Side-chain choices for a minibinder against a SigE family sigma factor

The target is a SigE family RNA polymerase sigma factor from Propionibacteriales, possibly a single domain of it. Its site is a mostly helical surface that mixes hydrophobic and charged side chains.

Target sequence: MAARFEDYVATRSVALQRFAYLICRDVEDARDLVQDALLGLYPRWASVVAKGNPDAYVKRSIVNAGISKWRRSGREHPTDVADLGDIAPDHAGSVTDSEVAWNLCETLPPLQRAAVVLRFYDDLDFSAIAGILGCPEATARSHVHRALTRLRSTLIEGSDD

Starting binder, 80 residues: SKLEEAIKELKEAVEGGKASPAQLLVKIIEALEAAESKEDQKQIYKTLKEVAKDKPQYKNLVEDVRDYLYADYGKEEFDN

The two are predicted to dock like this:
Amino acid sequence: MAARFEDYVATRSVALQRFAYLICRDVEDARDLVQDALLGLYPRWASVVAKGNPDAYVKRSIVNAGISKWRRSGREHPTDVADLGDIAPDHAGSVTDSEVAWNLCETLPPLQRAAVVLRFYDDLDFSAIAGILGCPEATARSHVHRALTRLRSTLIEGSDD
Amino acid sequence: SKLEEAIKELKEAVEGGKASPAQLLVKIIEALEAAESKEDQKQIYKTLKEVAKDKPQYKNLVEDVRDYLYADYGKEEFDN
Repeated sequence: MAARFEDYVATRSVALQRFAYLICRDVEDARDLVQDALLGLYPRWASVVAKGNPDAYVKRSIVNAGISKWRRSGREHPTDVADLGDIAPDHAGSVTDSEVAWNLCETLPPLQRAAVVLRFYDDLDFSAIAGILGCPEATARSHVHRALTRLRSTLIEGSDD
Repeated sequence: SKLEEAIKELKEAVEGGKASPAQLLVKIIEALEAAESKEDQKQIYKTLKEVAKDKPQYKNLVEDVRDYLYADYGKEEFDN
């Protein structure tokens, strides 16, 4: 646990940028979302740390800001995923696999996409996911269930016949 | 068959231990699309559960797949 804000940023910035990218799919937007969330955290650092969860604060800020932005612009910018080498998983194979998984998630509504990322990339329980998404725990579970249904439909439609 | 190939790929990814739960989710969905019956889907789940049993990083994934299958096709009591 970081005692100082600067140490938290140095330790968590890359992982938070990966999270933002998985949610919004735009490298520059992801950087901006993380920077804005950290600027909002700074004046509240002491109180957020006293409650014990600066990551949850930052991720909620990213989700809220990102969802508003993505409503205006559906599919966007075929950003070169290779530019995320430092943010993506450790291996070139892992980067490729993350791109495939993420391309399937692109069709998800924003809250369902956020739920899948929090559940399967961040490995959070549904209570924590609900806190980050600002919804009841049952709703967070429903987001994941509906996301799985939609991903199956996407695989069927994306199949080359 | 497509099911046998999908299950093989899923097992290999889980046994390798380096795939994230999100990466495995893609392979699980592919296996489910190759399934033609509830029995095929139960086979996929049993395989996943067995190969992931000693890998705590996949615990949530296994639970979510189980809950998804039973919610989607009607619930059965699991004490049978």

Binder helix 2 lies against target Leu104, Phe120, Leu151 and Leu155, while helix 4 faces target Arg119, Asp123, His145 and Leu148. Throughout, residues numbered up to 80 are the binder's, and higher numbers are the target's. All structures and outcomes here are computed, and none comes from an assay. Each variant is built on the baseline, meaning the best design so far, and compared with it.

1. Val26Tyr and Ala71Leu go into the starting design, where Val26 on helix 2 touches target Leu104 and Ala71 on helix 4 only grazes His145. The variant is predicted to be a much stronger binder, and it becomes the baseline. Tyr26 spreads across target Asp97, Val100, Ala101 and Leu155, Leu71 rests against His145, and binder Ala22 and Leu25 pick up Trp102. Both larger side chains probably cover surface the small ones miss, though this comparison cannot divide the credit.

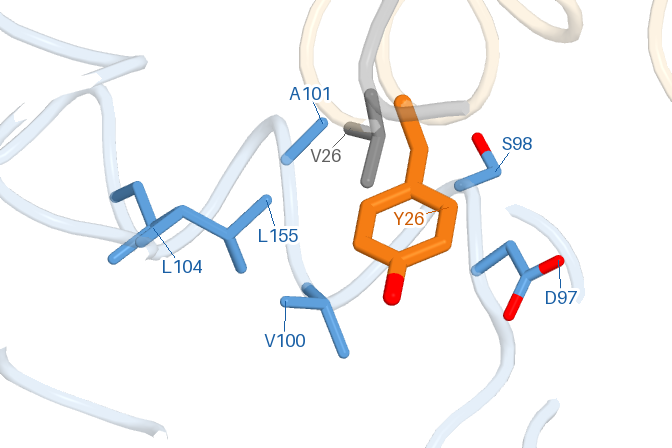
Val26Tyr, with the old side chain in gray, the new one in orange, and target residues including Asp97, Val100, Leu104 and Leu155 in blue. Only one of the repeated predictions is pictured each time, with dashes for its possible hydrogen bonds; some don't hold up in repeat predictions, and the text doesn't count them.

2. Tyr26Ala removes the ring from the Val100 patch, and Glu33Asp shortens a side chain touching target Arg152, Leu155 and Ile156. Against the baseline, the pair is predicted to make a far poorer binder. Of those partners, Ala26 keeps only Ala101 and Asp33 only Ile156. Reduced packing at either position could be responsible.

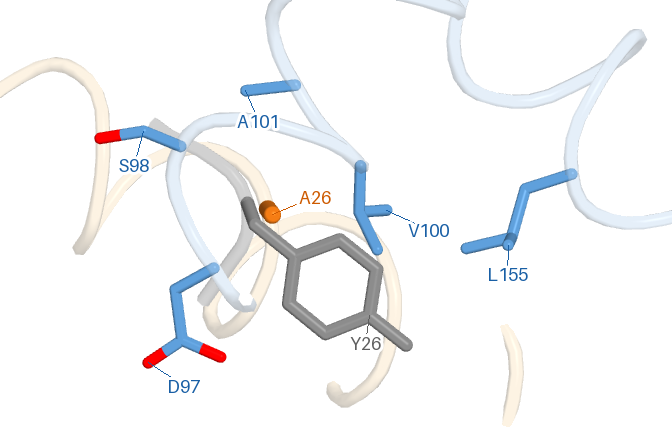
Tyr26Ala beside target Asp97, Val100, Ala101 and Leu155.

3. Tyr26Leu puts an aliphatic side chain where the ring meets target Asp97, Val100, Ala101 and Leu155. In the calculations, this edit weakens binding sharply. No reliable bound arrangement emerges, so there are no new contacts to read. Hydrophobicity alone seems insufficient here, and tyrosine's flat shape or polar tip may suit this partly polar patch.

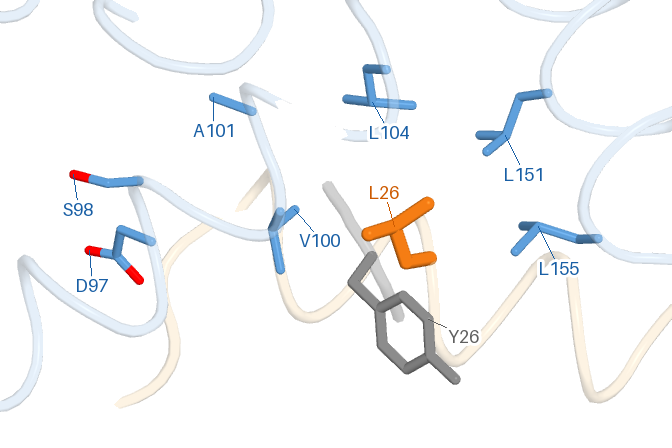
Tyr26Leu among target Val100, Ala101, Leu104, Leu151 and Leu155.

4. Tyr26Val takes the ring off that same patch, while Asn60Tyr replaces a helix 4 residue that hydrogen bonds to target Arg119, Asp123 and the backbone of Asp123 and Leu124. The predicted result is a large step down from the baseline. The binder's placement becomes uncertain. A bulky ring is unlikely to reproduce the short amide's hydrogen bonds, but losing Tyr26 could also account for the drop.

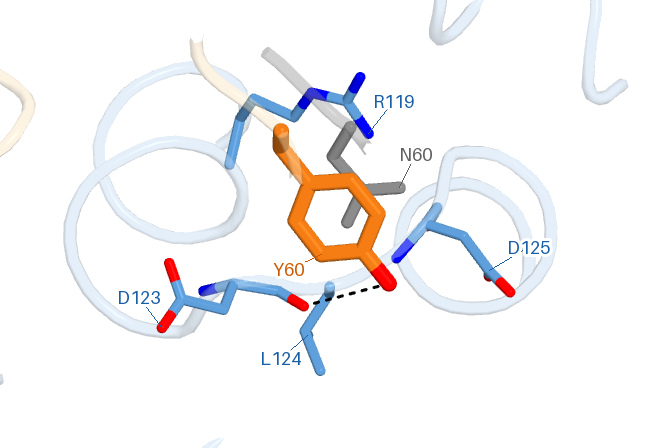
Asn60Tyr next to target Arg119, Asp123, Leu124 and Asp125.

5. Leu71Ala trims the residue lying on target His145, and Phe78Ile changes a helix 5 position with no consistent target contact. With both edits made, the baseline is expected to remain the better binder. Ala71 hardly reaches His145, and binder Ala22 and Leu25 lose Trp102, with Leu25 gaining Leu148. The lost leucine packing is the more direct explanation, although Phe78Ile cannot be excluded.

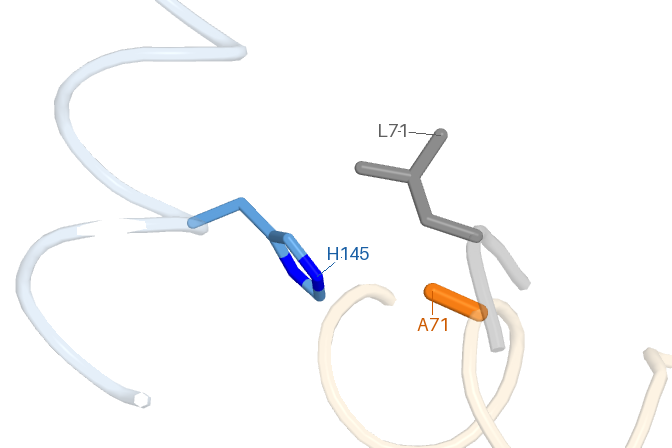
Leu71Ala opposite target His145.

6. Asp64Gly and Tyr68Gln both fall on helix 4. Asp64 forms a salt bridge with target Arg119 and touches Phe120, while Tyr68 lies over His145, Leu148 and Thr149 and hydrogen bonds to Arg152. According to the model, the edits greatly decrease binding. The complex is too uncertain to inspect, but glycine tends to destabilize helices and glutamine offers less packing surface than tyrosine, so either may contribute.

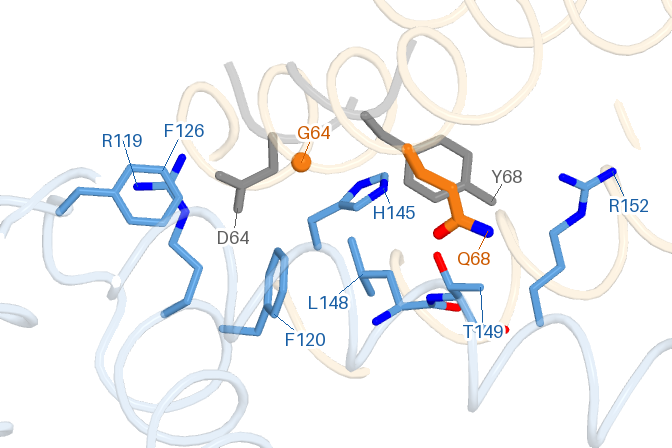
Tyr68Gln and Asp64Gly with target Arg119, Phe120, His145, Leu148 and Arg152.

7. Ile29Met alters a helix 2 residue set against target Leu151, Arg152 and Leu155, and Tyr68Trp enlarges the ring over His145, Leu148 and Thr149. This variant is a weaker binder by prediction. Met29 trades Leu151 for Leu148, Trp68 hydrogen bonds to Thr149 instead of Arg152, and the binder shifts, with Ala22 losing its backbone hydrogen bonds to Trp102 and Phe120. The new side chains may fit only at the expense of contacts elsewhere.

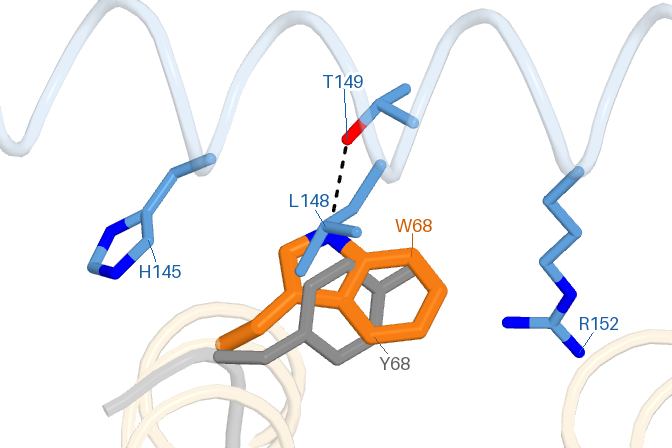
Tyr68Trp against target His145, Leu148, Thr149 and Arg152.

8. Leu71Ile moves the branch point of the side chain touching target His145. Relative to the baseline, it is predicted to give a poorer binder. Ile71 still meets His145, but binder Ala22 loses its hydrogen bonds to Trp102 and Phe120. The local contact does not explain the result, though branching close to the backbone may sit less comfortably in this helix.

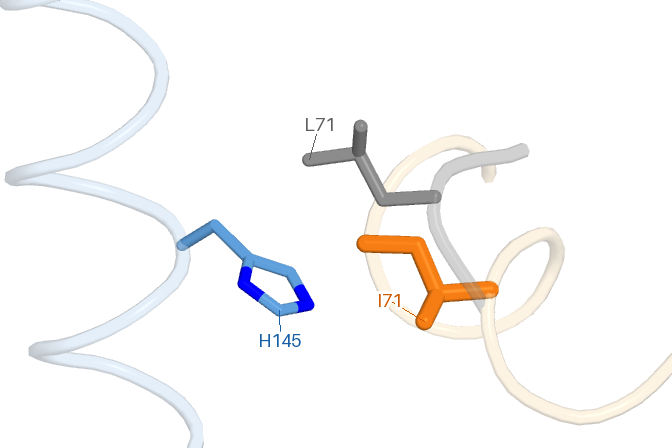
Leu71Ile beside target His145.

9. Leu71Glu offers target His145 a carboxylate in place of its hydrophobic neighbour. The computed effect is weaker binding. Glu71 both touches the histidine and hydrogen bonds to it, yet the same two Ala22 hydrogen bonds disappear. One plausible reading is that the new bond does not repay the cost of stripping water from a charged group.

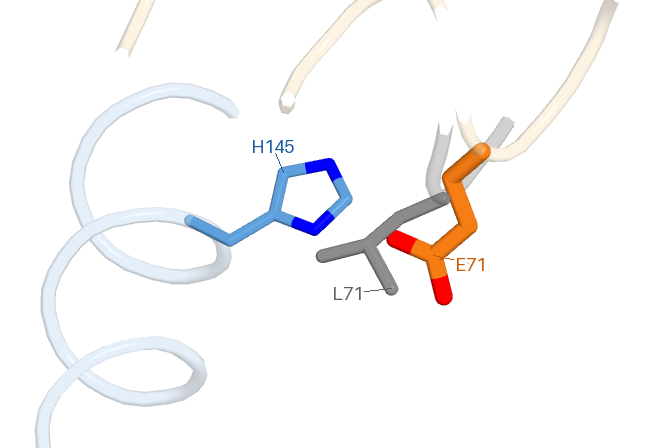
Leu71Glu facing target His145.

10. Tyr26Ser keeps a hydroxyl but drops the ring that covers target Asp97, Val100, Ala101 and Leu155. The prediction is a regression from the baseline. Ser26 merely brushes Glu99, Val100 and Ala101, suggesting that a hydroxyl needs the ring's reach and surface to be useful. Serine nevertheless costs less than leucine, so size alone does not order the results.

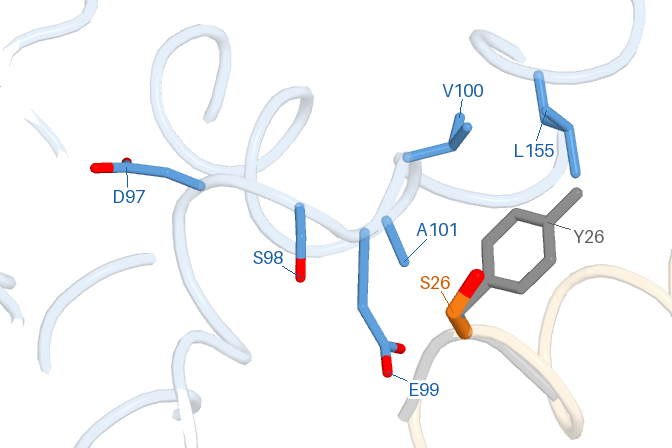
Tyr26Ser near target Asp97, Glu99, Val100, Ala101 and Leu155.

11. Leu32Trp changes a helix 2 residue whose backbone hydrogen bonds to target Arg152, and Asn60Arg replaces the amide bonded to Arg119 and the Asp123 loop. If these edits go in, the baseline is predicted to be the better binder by far. The model settles on no dependable complex. Arginine might pair with Asp123, but it is long and brings positive charge near Arg119, while tryptophan's bulk is a separate possible problem.

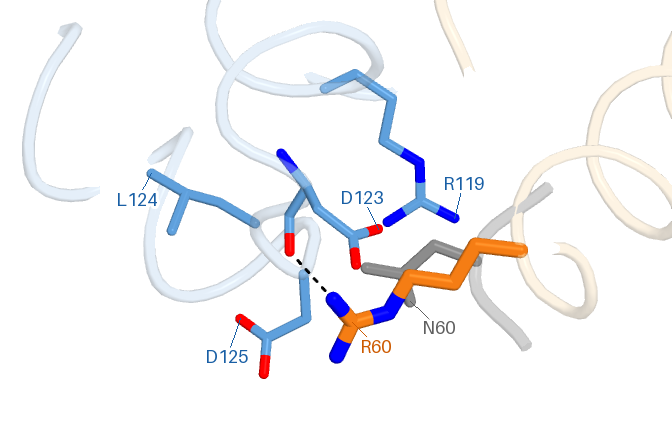
Asn60Arg alongside target Arg119, Asp123, Leu124 and Asp125.

12. Gln57Tyr edits a loop residue that just skims target Asp123, and Asp67Lys reverses the helix 4 charge paired with Arg141. As modelled, the combination decreases binding severely and leaves the binding geometry unresolved. Turning a salt bridge into a meeting of two positive charges is a likely cause, although neither edit is tested alone.

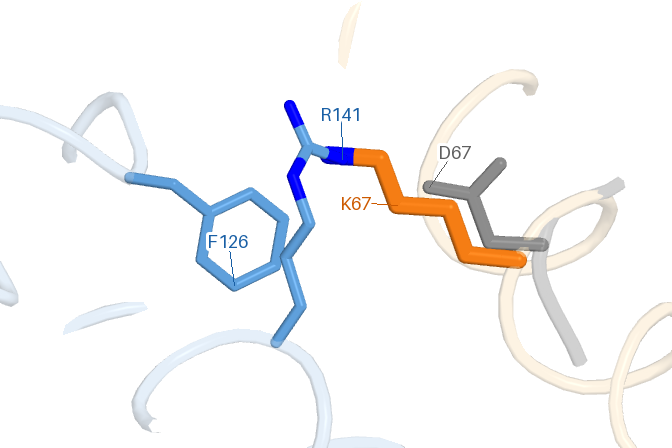
Asp67Lys, laid onto the baseline's pose, with target Phe126 and Arg141.

13. Lys27Gly removes a helix 2 side chain that has no lasting target contact, and Ile29Val shortens the one against Leu151, Arg152 and Leu155. The variant is computed to be a much weaker binder. Its contacts cannot be assigned with confidence. Glycine may loosen the helix, valine may underfill the space by the two leucines, or both may matter.

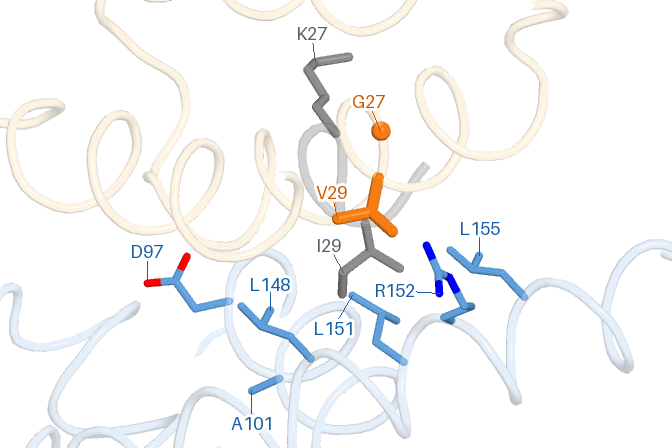
Ile29Val and Lys27Gly with target residues including Leu148, Leu151, Arg152 and Leu155.

14. Asp64Thr puts a neutral side chain in place of the one that touches target Phe120 and forms a salt bridge with Arg119. Against the baseline, it is predicted to make a far better binder, and it is carried forward. Thr64 hydrogen bonds to Arg119 and still meets Phe120. Elsewhere, binder Leu32 gains packing with Arg152, Glu63 reaches Phe126, and Tyr68 adds a hydrogen bond to Thr149. Threonine probably suits this mixed spot, offering a hydroxyl to the arginine without holding a charge against the phenyl ring.

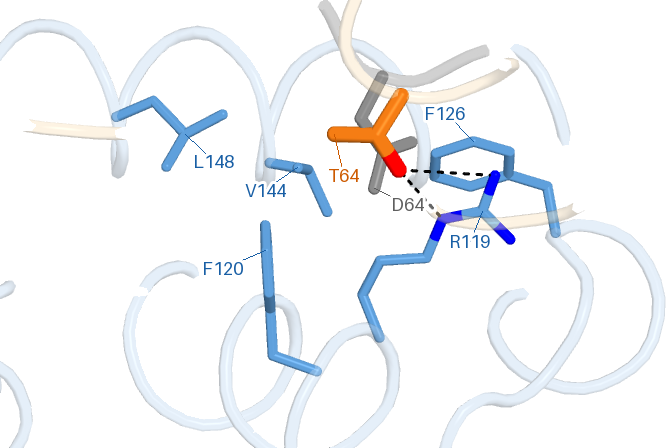
Asp64Thr among target Arg119, Phe120, Phe126, Val144 and Leu148.

15. Asn60Gly deletes the amide bonded to target Arg119 and Asp123. With it comes Tyr68Leu, replacing a ring that covers His145 and Leu148 and hydrogen bonds to Thr149 and Arg152. The calculations show binding weakening greatly, with no trustworthy placement of the binder. Neither new side chain can form hydrogen bonds, so helix 4 plausibly loses polar anchoring in two places.

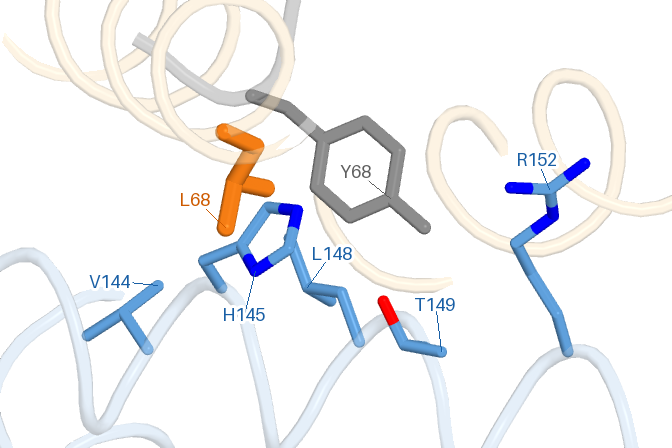
Tyr68Leu, laid onto the baseline's pose, with target His145, Leu148, Thr149 and Arg152.

16. Leu71Ala is now made alone, on a baseline where Leu71 touches both target Arg141 and His145. The predicted outcome is a step backward. Ala71 makes only glancing contact with His145, binder Leu25 loses Ala101 and Trp102, and Ala22 loses its hydrogen bond to Trp102. New contacts from Ala22 to Phe120 and Glu33 to Ser159 apparently do not compensate. This supports a contribution from leucine itself, independent of position 78.

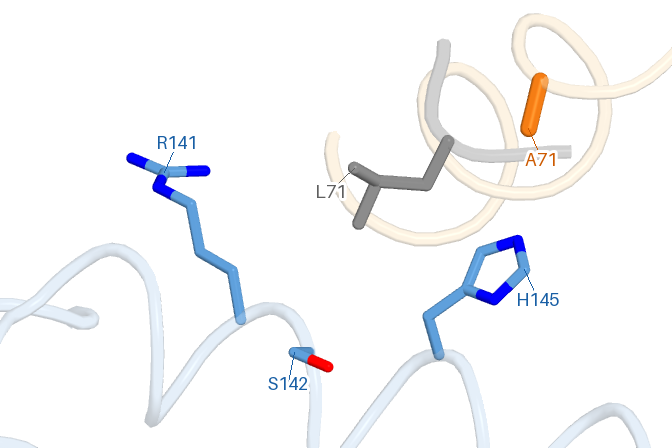
Leu71Ala near target Arg141, Ser142 and His145.

17. Pro21Tyr changes a helix 2 residue resting on target Phe120 and Asp123, and Ala35Glu changes a loop residue whose backbone hydrogen bonds to Arg152. With this pair in place, the baseline is expected to stay far ahead. No well-defined complex results, leaving the cause open. Tyrosine may crowd the space that compact proline occupies, or glutamate may disturb the loop.

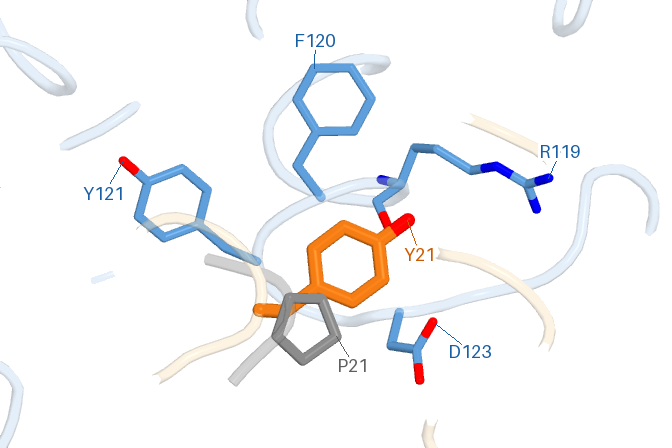
Pro21Tyr beside target Arg119, Phe120, Tyr121 and Asp123.

18. Glu33Ala trims the helix 2 side chain lying against target Arg152 and Ile156, and Phe78Ile again changes a residue with no regular target partner. According to the model, the pair increases binding, and both edits are kept. Ala33 retains Ile156, while Ile78 still makes no persistent contact. Binder Pro21 moves from Phe120 and Asp123 to Tyr121, Leu25 gains Val116, and Ala22 gains Ser98 but loses its hydrogen bond to Trp102. Small, helix-favoring alanine may help helix 2 settle, but an indirect effect of Ile78 remains possible.

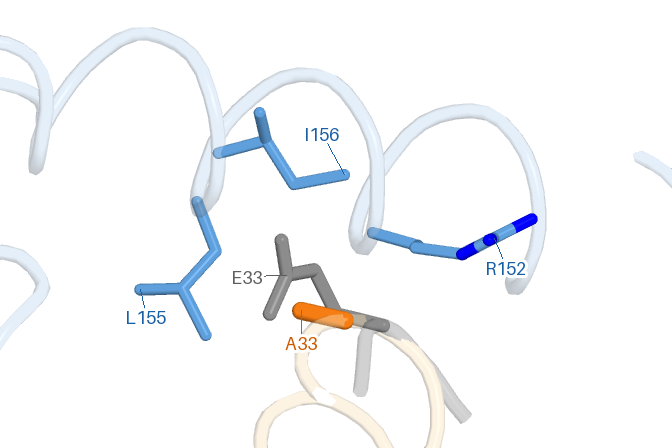
Glu33Ala with target Arg152, Leu155 and Ile156.

The best design overall is variant 18, which carries Val26Tyr, Glu33Ala, Asp64Thr, Ala71Leu and Phe78Ile. It is predicted to bind far better than the start, and its interface is modelled with confidence.

Final sequence: SKLEEAIKELKEAVEGGKASPAQLLYKIIEALAAAESKEDQKQIYKTLKEVAKDKPQYKNLVETVRDYLYLDYGKEEIDN

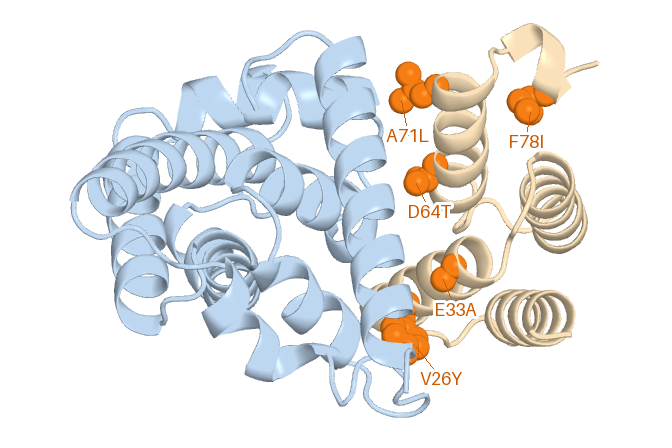
The final complex, with the target in pale blue, the binder in pale orange, and side chains that differ from the start as orange spheres.

On binder helix 2, the predictions favor tyrosine at 26, spanning target Val100, Leu104 and Leu155, with Leu25 against Trp102 and Phe120 and Ile29 against Leu151 and Leu155. Alanine serves at 33, though it is tested only alongside Phe78Ile. The hydrogen bond from Ala22 to Trp102 disappears in several weaker variants, but the best design lacks it too, so it does not appear essential.

On helix 4, they favor neutral threonine at 64, between target Arg119 and Phe120, and leucine at 71 against His145. Like Tyr26, both preferences are backed by single edits. The best design also keeps a short amide at 60 for the Asp123 loop, an acid at 67 for Arg141, and tyrosine at 68 for His145, Leu148 and Thr149, although the evidence for these comes from paired edits.

The predictions argue most directly against leucine or serine at 26, aspartate at 64, and alanine, isoleucine or glutamate at 71. Less conclusively, they discourage glycine in the interface helices, bulky residues at 21 or 60, and a positive charge at 67. Overall, they favor close-fitting hydrophobic and aromatic side chains along the target's helices, with compact, neutral hydrogen-bonding groups around its Arg119.